# Reading a minibinder's interface with Pars_1985

The starting design is an 83-residue minibinder that meets its target, the UPF0201 protein Pars_1985 from Thermoprotei, through two helices and a loop between them.

Target: MKVEVVVEVRHTENKQKVIHALENIFTPKKIEEKRSDVGTVLIASCEGHECLEKLRSAIWRQGIQDAARSVIARGIVAEDTVVFSVNKQAAYAGVVSFVTEPNESPLGPITFTVKTSNTRQFLDWIAPRTYRGRVYYQAPPPD

Starting design: SEAKRKEIARIEKMIEQTKRKIKMYENSDDLRPFDYEDEYDEIPYEELTEEEREERRRRKKEKYIEKLKQNVKFFFIAIILIQ

Folding the sequences together gives this model.
Amino acid sequence: MKVEVVVEVRHTENKQKVIHALENIFTPKKIEEKRSDVGTVLIASCEGHECLEKLRSAIWRQGIQDAARSVIARGIVAEDTVVFSVNKQAAYAGVVSFVTEPNESPLGPITFTVKTSNTRQFLDWIAPRTYRGRVYYQAPPPD
Amino acid sequence: SEAKRKEIARIEKMIEQTKRKIKMYENSDDLRPFDYEDEYDEIPYEELTEEEREERRRRKKEKYIEKLKQNVKFFFIAIILIQ
């Protein structure tokens, strides 16, 4: 599993606060910076499912597995690729809130690109279906 | 700075626009925007009574209003992050 996370730091924002938001929901191994028209783009990367344990834990703690599953499933753009976004301001507060409309995150979203050999197992691992508020099957992480 | 003040003003406008949208949906009985199926709907639309269809639409409306209210909260956090 290879994970790339992209988040914008607008010229009006404090970069360390944006990094804090990112690290609340992701465990980066490397963070690169690139210039953009509106400031700086942070490109964080990591390999292995451990990178996403903070995100998965937040989804489960918040009880939003079904909502997360819906958004993440719609983000399967290839057999090996999943793309989805979360609200940056929510992440700063330690809350996962999936972005479904462009203007929900006014300073830009945090966008995840996950490369994995099994996108369906990834989906079942991070956001299993619930029945009456309970998870009945816990898939192992893919690759 | 002037750039920060301009961005805060933009976000404050988004707050006001979103609050107006919340008020509009709370004061309206129109459920047509919420007449859709998604993967959370365990029972097909065709198998529901009209009362069950209306209740499904009402729950979707309530969830959307809740999402809008949550977004306003996050807009306030965005202002804090700029400062």
């Amino acid at each position: 599993m290879k994970v790339e996370v992209v988040v914008e730091v607008r010229h009006t924002e404090n970069k360390q606060k944006v990094i804090h938001a990112l690290e609340n929901i992701f465990t980066p191994k490397k963070i690169e910076e690139k210039r953009s028209d509106v400031g700086t783009v942070l490109i964080a990367s990591c390999e292995g499912h451990e990178c996403l344990e903070k995100l998965r834990s937040a989804i489960w703690r918040q009880g939003i597995q079904d909502a997360a599953r819906s958004v993440i499933a719609r983000g399967i753009v290839a057999e090996d690729t999943v793309v989805f976004s979360v609200n940056k301001q929510a992440a700063y507060a330690g809350v996962v809130s999936f972005v479904t409309e462009p203007n929900e995150s006014p300073l830009g979203p945090i966008t995840f690109t996950v490369k994995t050999s099994n996108t369906r197992q990834f989906l079942d691992w991070i956001a299993p279906r619930t029945y009456r508020g309970r998870v009945y099957y816990q898939a192992p992480p893919p690759d | 700075s002037e750039a920060k003040r301009k961005e805060i003003a933009r976000i404050e406008k988004m707050i006001e626009q979103t609050k107006r949208k919340i008020k509009m949906y709370e004061n309206s009985d129109d459920l047509r925007p919420f007449d859709y199926e998604d993967e959370y709907d365990e029972i097909p639309y065709e198998e529901l009574t009209e009362e069950e269809r209306e209740e499904r639409r009402r729950r979707k409306k309530e969830k959307y209003i809740e999402k809008l209210k949550q977004n306003v909260k996050f807009f306030f956090i965005a202002i804090i992050l700029i400062q």

Helix 1 lies against target R10, T12, N103, P106 and L107. The loop reaches the target helix bearing D66, A67 and S70, and helix 2 runs from target F98 and E104 to K17 and Y92.

All structures and effects on binding here are computed, not measured. Changes always name binder residues, and each variant is built on and compared with the template, the best design so far.

## 1. E7K and F75M

In helix 1, E7 forms a salt bridge with target R10 and a hydrogen bond with target T12. In helix 2, F75 rests on target P106. Is the variant predicted to bind more strongly, more weakly or the same?

Much more weakly. K7 loses both bonds and puts a positive charge beside target R10, while M75 only grazes target P106. Repulsion and lost packing could each contribute.

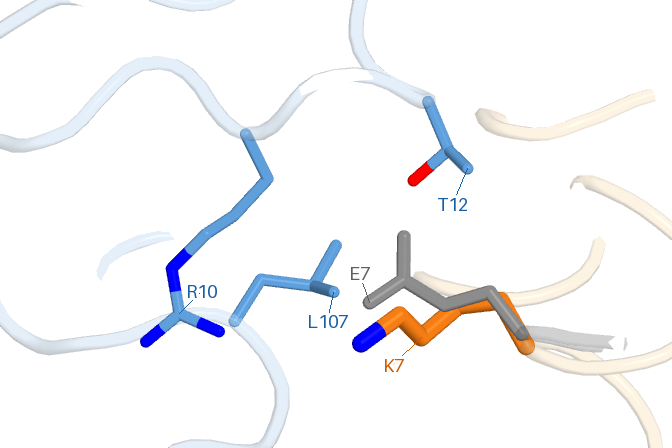
E7K beside target R10, T12 and L107, with the old side chain gray, the new one orange and target residues blue. Dashes in these pictures mark polar contacts in a single prediction; some don't hold up in repeat predictions, and the text doesn't count them.

## 2. P33Q and K67H

Loop residue P33 has no lasting target contact. K67, in helix 2, bonds to the target's F98 backbone and pairs with its E104. Does predicted binding rise?

Yes, it rises, and this variant becomes the template. H67 hydrogen-bonds to target E104, Q33 stays uninvolved, and helix 2 gains contacts with target T12, K88 and Q89. Better seating of that helix may explain the gain, but neither change can be credited alone.

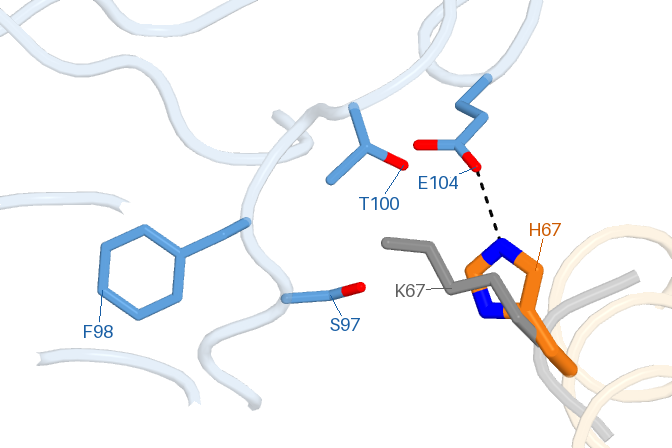
K67H with target S97, F98, T100 and E104.

## 3. M14W, Y40L and F74H

M14, in helix 1, lies against target N103 and P106, and loop residue Y40 against target A67. F74, in helix 2, covers target N87, Q89, A90 and S97. What is the modelled binding outcome?

A reduction. W14 spreads further and L40 shifts to target D66 and S70, but H74 keeps only target N87 and A90. The smaller, more polar ring is one possible cause.

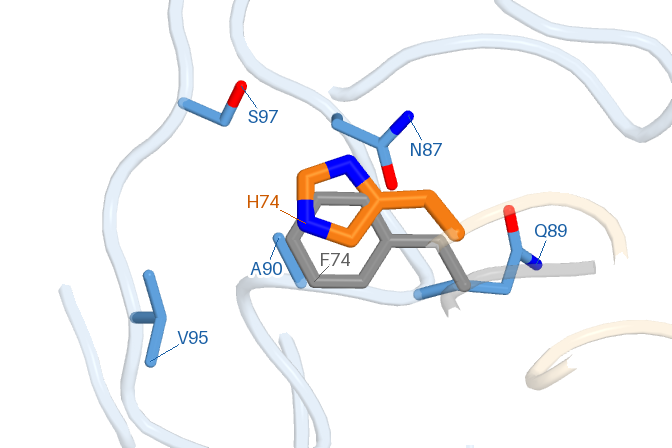
F74H with target N87, Q89, A90, V95 and S97.

## 4. H67R

H67 hydrogen-bonds to target E104. Is predicted binding better with arginine, or not?

Better, yes, and R67 joins the template. It forms a salt bridge with target E104 and hydrogen-bonds to the target's T100 and F98 backbone. Its long reach and positive tip, rich in hydrogen-bond donors, probably let it serve these partners together.

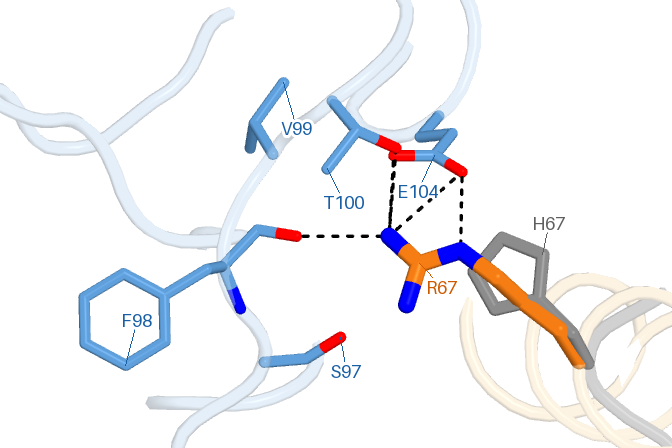
H67R with target S97, F98, V99, T100 and E104.

## 5. R10W, N71K and Q83V

Binder R10, in helix 1, bonds to the backbone of target P106, close to the target's own R10. N71, in helix 2, brushes target E104, and terminal Q83 brushes target K17. What verdict would you expect for binding?

Unfavourable; predicted binding goes down. W10 loses the backbone bond, K71 finds no partner and V83 still only skims target K17. Binder I11 and M14 also lose contacts, suggesting that helix 1 loosens.

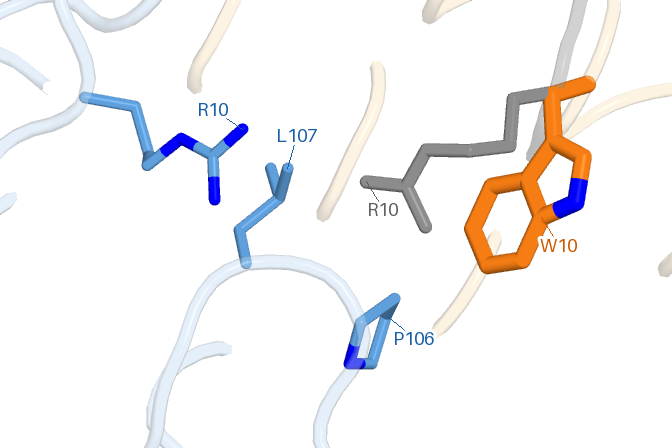
R10W with target R10, P106 and L107.

## 6. Q83S

Q83 makes only glancing contact with target K17. Does serine make a stronger predicted binder, a weaker one, or neither?

Neither, so the template stands. S83 hydrogen-bonds to target K17 through its backbone, which needs no particular side chain and seems to add little.

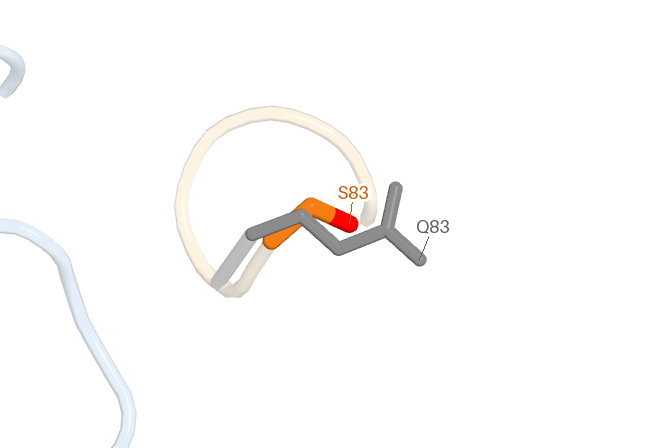
Q83S, with no target residue close enough to draw.

## 7. E39F and L81D

Loop residue E39 bonds to target S70 and pairs with target R74. L81, in helix 2, touches target K17, K88, Q89, Y92 and L107, with a backbone bond to target N14. Does modelled binding rise?

No, it falls. F39 lies against target R69, S70 and A73 but gives up the salt bridge, and D81 retains only target Y92. Neighbouring binder residues lose contacts too, so the end of helix 2 may sit less snugly.

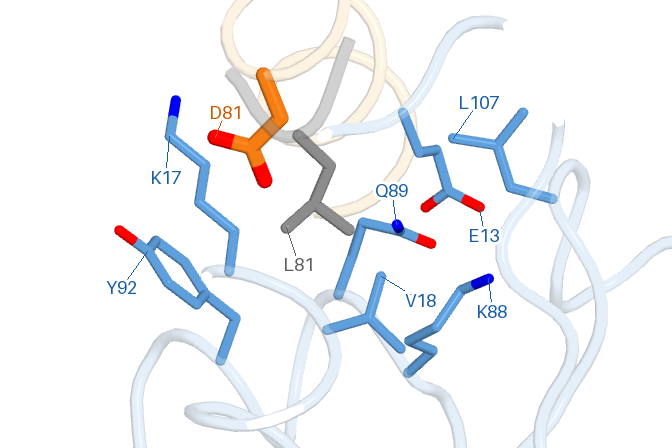
L81D with target E13, K17, V18, K88, Q89, Y92 and L107.

## 8. M14A, I77S and I82T

M14 touches target N103 and P106. In helix 2, I77 meets target Q89 and Y92, and I82 meets target T12 and L107. What happens to predicted binding?

A large reduction. A14 no longer reaches the target, S77 keeps only target Q89, and T82 only target L107. Removing nonpolar surface from both helices at once is the likely cause.

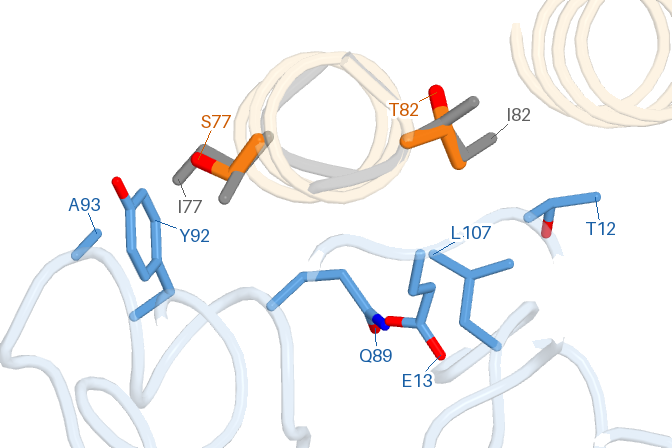
I82T and I77S with target T12, E13, Q89, Y92, A93 and L107.

## 9. M14S

M14 rests against target N103 and P106. Is binding expected to be better with serine, or not?

It is predicted to be worse. S14 loses both contacts, and binder I11 leaves target L107. Serine is probably too short and polar to cover the proline ring as methionine does.

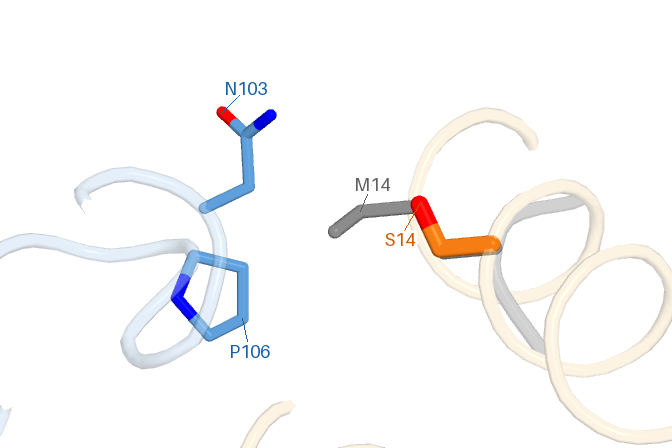
M14S with target N103 and P106.

## 10. R67H, F75L and L81I

R67 bonds to target F98, T100 and E104, F75 sits on target P106, and L81 nestles among target K17, K88, Q89, Y92 and L107. What is your verdict on predicted binding?

Unfavourable; it goes down. H67 has no persistent partner, L75 keeps target P106, and I81 trades target K88 and L107 for E13. Losing arginine probably contributes, since it outperforms histidine in variant 4.

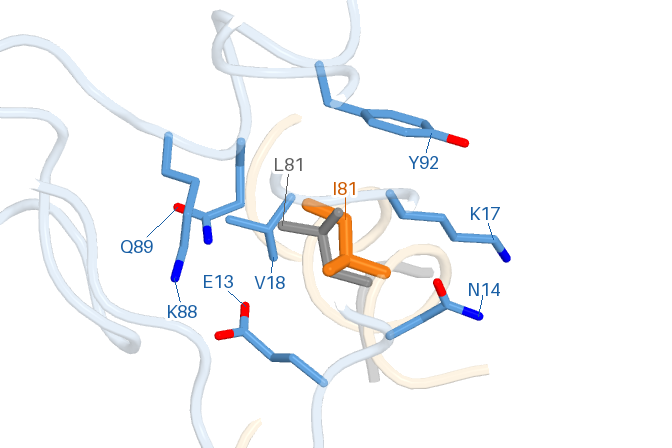
L81I with target E13, N14, K17, V18, K88, Q89 and Y92.

## 11. E39P and Y40N

E39 bonds to target S70 and R74, while Y40 lies along target D66, A67 and S70. Is modelled binding stronger, weaker or unchanged?

About unchanged, and the template stays. P39 lets go of the target, while N40 touches target D66 and hydrogen-bonds to target S70. The new bond may offset the losses, or these loop contacts may matter little.

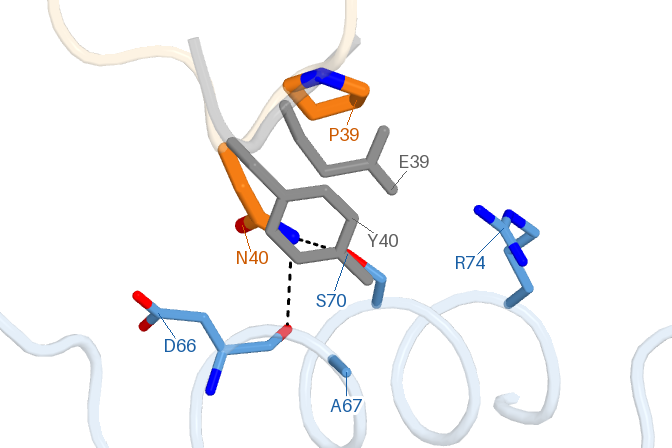
Y40N and E39P with target D66, A67, S70 and R74.

## 12. E42K, L81N and I82L

Loop residue E42 has no regular partner. L81 contacts target N14, K17, K88, Q89, Y92 and L107, and I82 touches target T12 and L107. Does predicted binding rise?

Yes, and all three changes enter the template. K42 forms a salt bridge with target D66 and bonds to the backbone of target T130. N81 keeps only target K17 and Y92, while L82 adds target E13. A positive charge plausibly suits the aspartate, though this variant cannot apportion the credit.

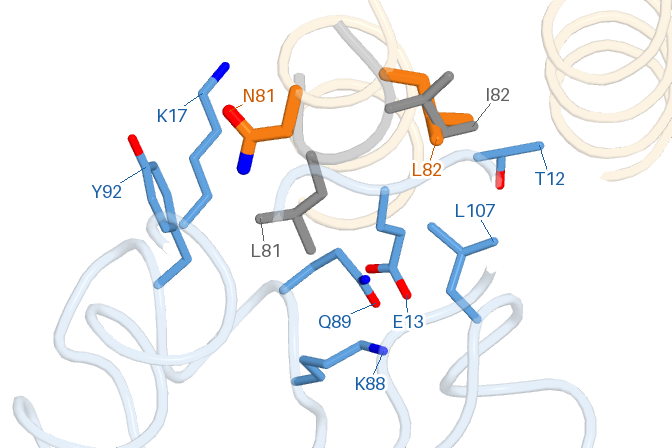
L81N and I82L with target T12, E13, K17, K88, Q89, Y92 and L107.

## 13. N81L

N81 sits against target K17 and Y92. What is the predicted binding outcome of restoring leucine?

A reduction. L81 touches the same residues, so the contacts do not explain it. The comparison does show that asparagine is favoured over leucine in this template.

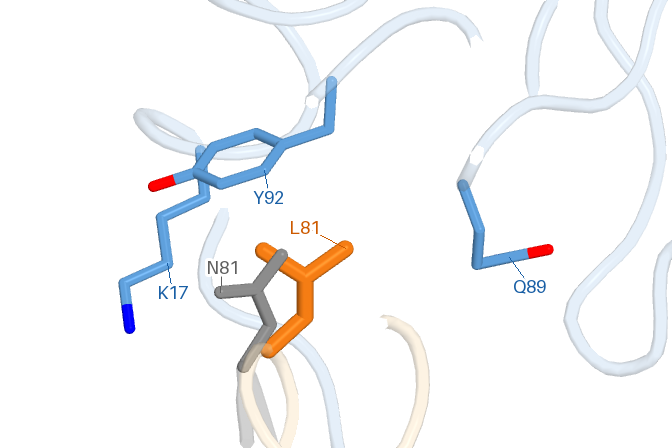
N81L with target K17, Q89 and Y92.

## 14. S1N

S1, at the binder's N-terminus, makes no sustained target contact. Is computed binding better with asparagine, or not?

Not better; essentially unchanged, so S1 stays. N1 is equally uninvolved, which probably explains the flat result.

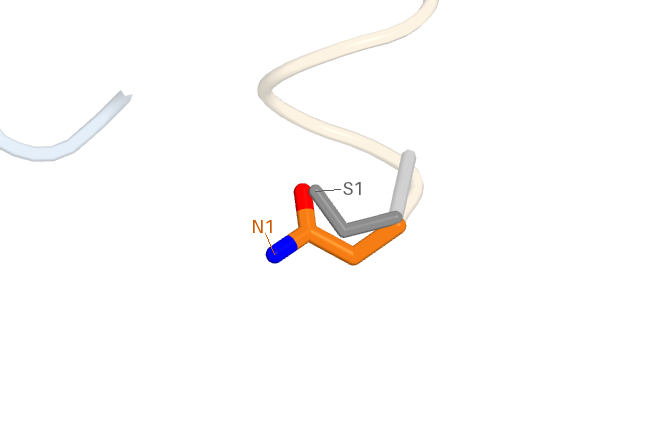
S1N, with no target residue near enough to show.

## 15. R67E, F74I and L82Y

R67 bonds to target F98 and E104, F74 covers target N87, Q89, A90 and S97, and L82 meets target T12, E13 and L107. What verdict would you expect for binding?

Strongly unfavourable; predicted binding drops sharply. The binder cannot be placed reliably, so no new contacts can be read. A negative charge facing target E104 is a plausible culprit, as are the altered shapes at binder positions 74 and 82.

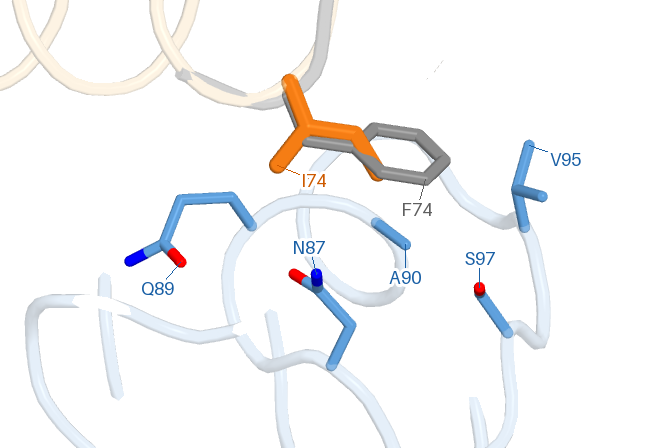
F74I laid onto the template's pose, with target N87, Q89, A90, V95 and S97.

## 16. F74S

The ring of F74 spans target N87, Q89, A90 and S97. Does serine make the predicted binding stronger, weaker or no different?

Weaker. S74 hydrogen-bonds to target N87 but abandons the rest of the patch. That bond apparently cannot replace a broad nonpolar ring.

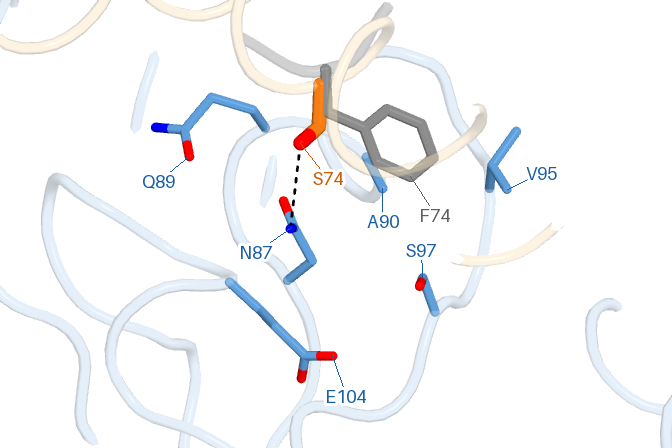
F74S with target N87, Q89, A90, V95, S97 and E104.

## 17. D30N, R67Y and L82I

Loop residue D30 has no settled target contact. R67 engages target F98 and E104, and L82 touches target T12, E13 and L107. Does modelled binding rise?

No, it falls. N30 stays uninvolved, and I82 keeps only target L107. Y67 hydrogen-bonds to target E104 but lacks the salt bridge and backbone bond. Losses at either helix 2 position could be responsible.

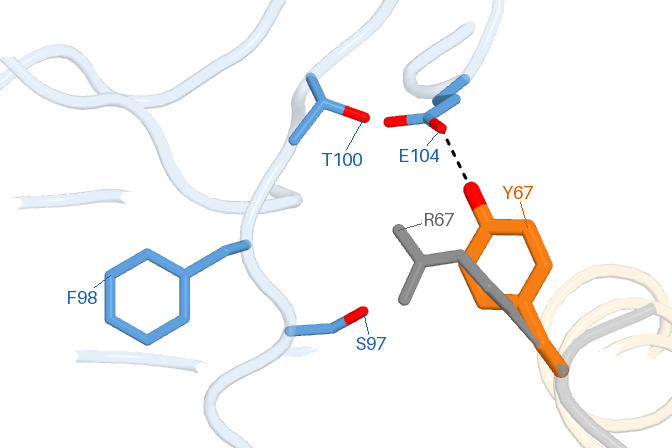
R67Y with target S97, F98, T100 and E104.

## 18. I77H

I77 leans on target Q89. What does histidine do to predicted binding?

It reduces it. H77 only brushes target Q89, and although binder N81 gains hydrogen bonds to target K17 and Q89, it loses its packing against the former. A branched nonpolar side chain seems to fit here better than a flat polar ring.

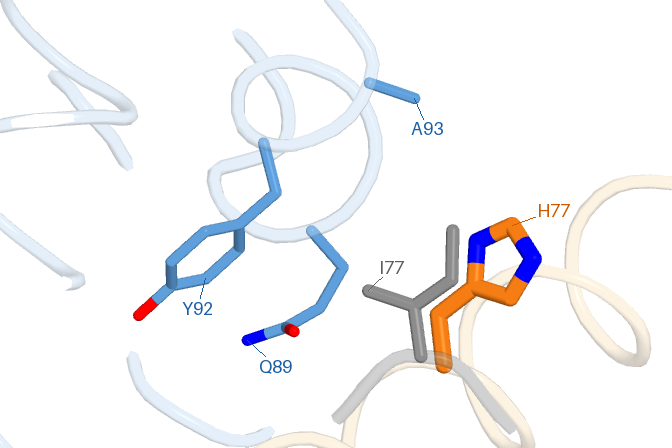
I77H with target Q89, Y92 and A93.

## 19. F74Q

F74 lies across target N87, Q89, A90 and S97. Is predicted binding better with glutamine, or not?

It is far worse. Q74 bonds to target N87 and touches target A90, but loses target Q89 and S97. Again a polar group seems a poor substitute for the ring, though the contacts do not explain why the drop exceeds serine's.

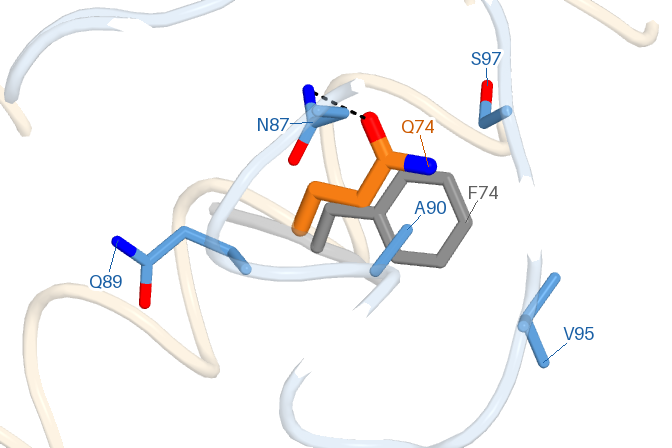
F74Q with target N87, Q89, A90, V95 and S97.

## What this target wants

The best design is variant 12, which carries P33Q, E42K, K67R, L81N and I82L. It has a confidently modelled interface and is predicted to bind far better than the start.

Final design: SEAKRKEIARIEKMIEQTKRKIKMYENSDDLRQFDYEDEYDKIPYEELTEEEREERRRRKKEKYIERLKQNVKFFFIAIINLQ

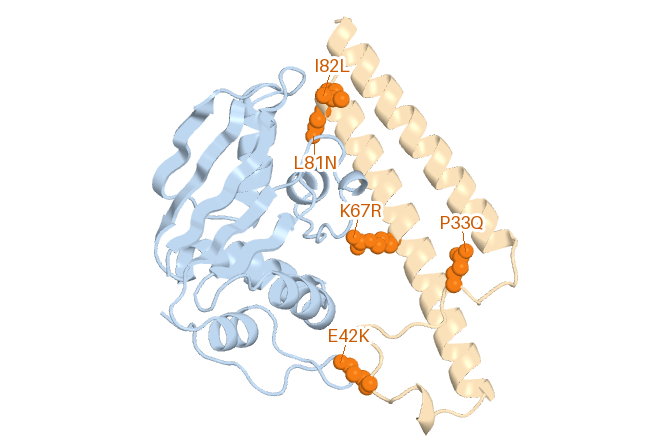
The final complex, with the target pale blue, the binder pale orange and side chains that differ from the start as orange spheres.

The clearest evidence comes from single changes. The predictions favour arginine at binder position 67, bridging the target's E104 and F98 backbone, and phenylalanine at 74, covering target N87, Q89, A90 and S97. They also favour methionine at 14 against target P106, isoleucine at 77 against target Q89, and asparagine over leucine at 81.

Combined changes give weaker support for binder E7 opposite target R10, binder R10 and F75 at target P106, binder K42 opposite target D66, and binder L82 against target T12, E13 and L107. The substitutions tried at the chain ends, and the proline–asparagine pair at binder positions 39 and 40, make little predicted difference.

The predictions argue against polar replacements at binder positions 14, 74 and 77, even when these add hydrogen bonds, and less certainly against reversing the charge at 7 or 67.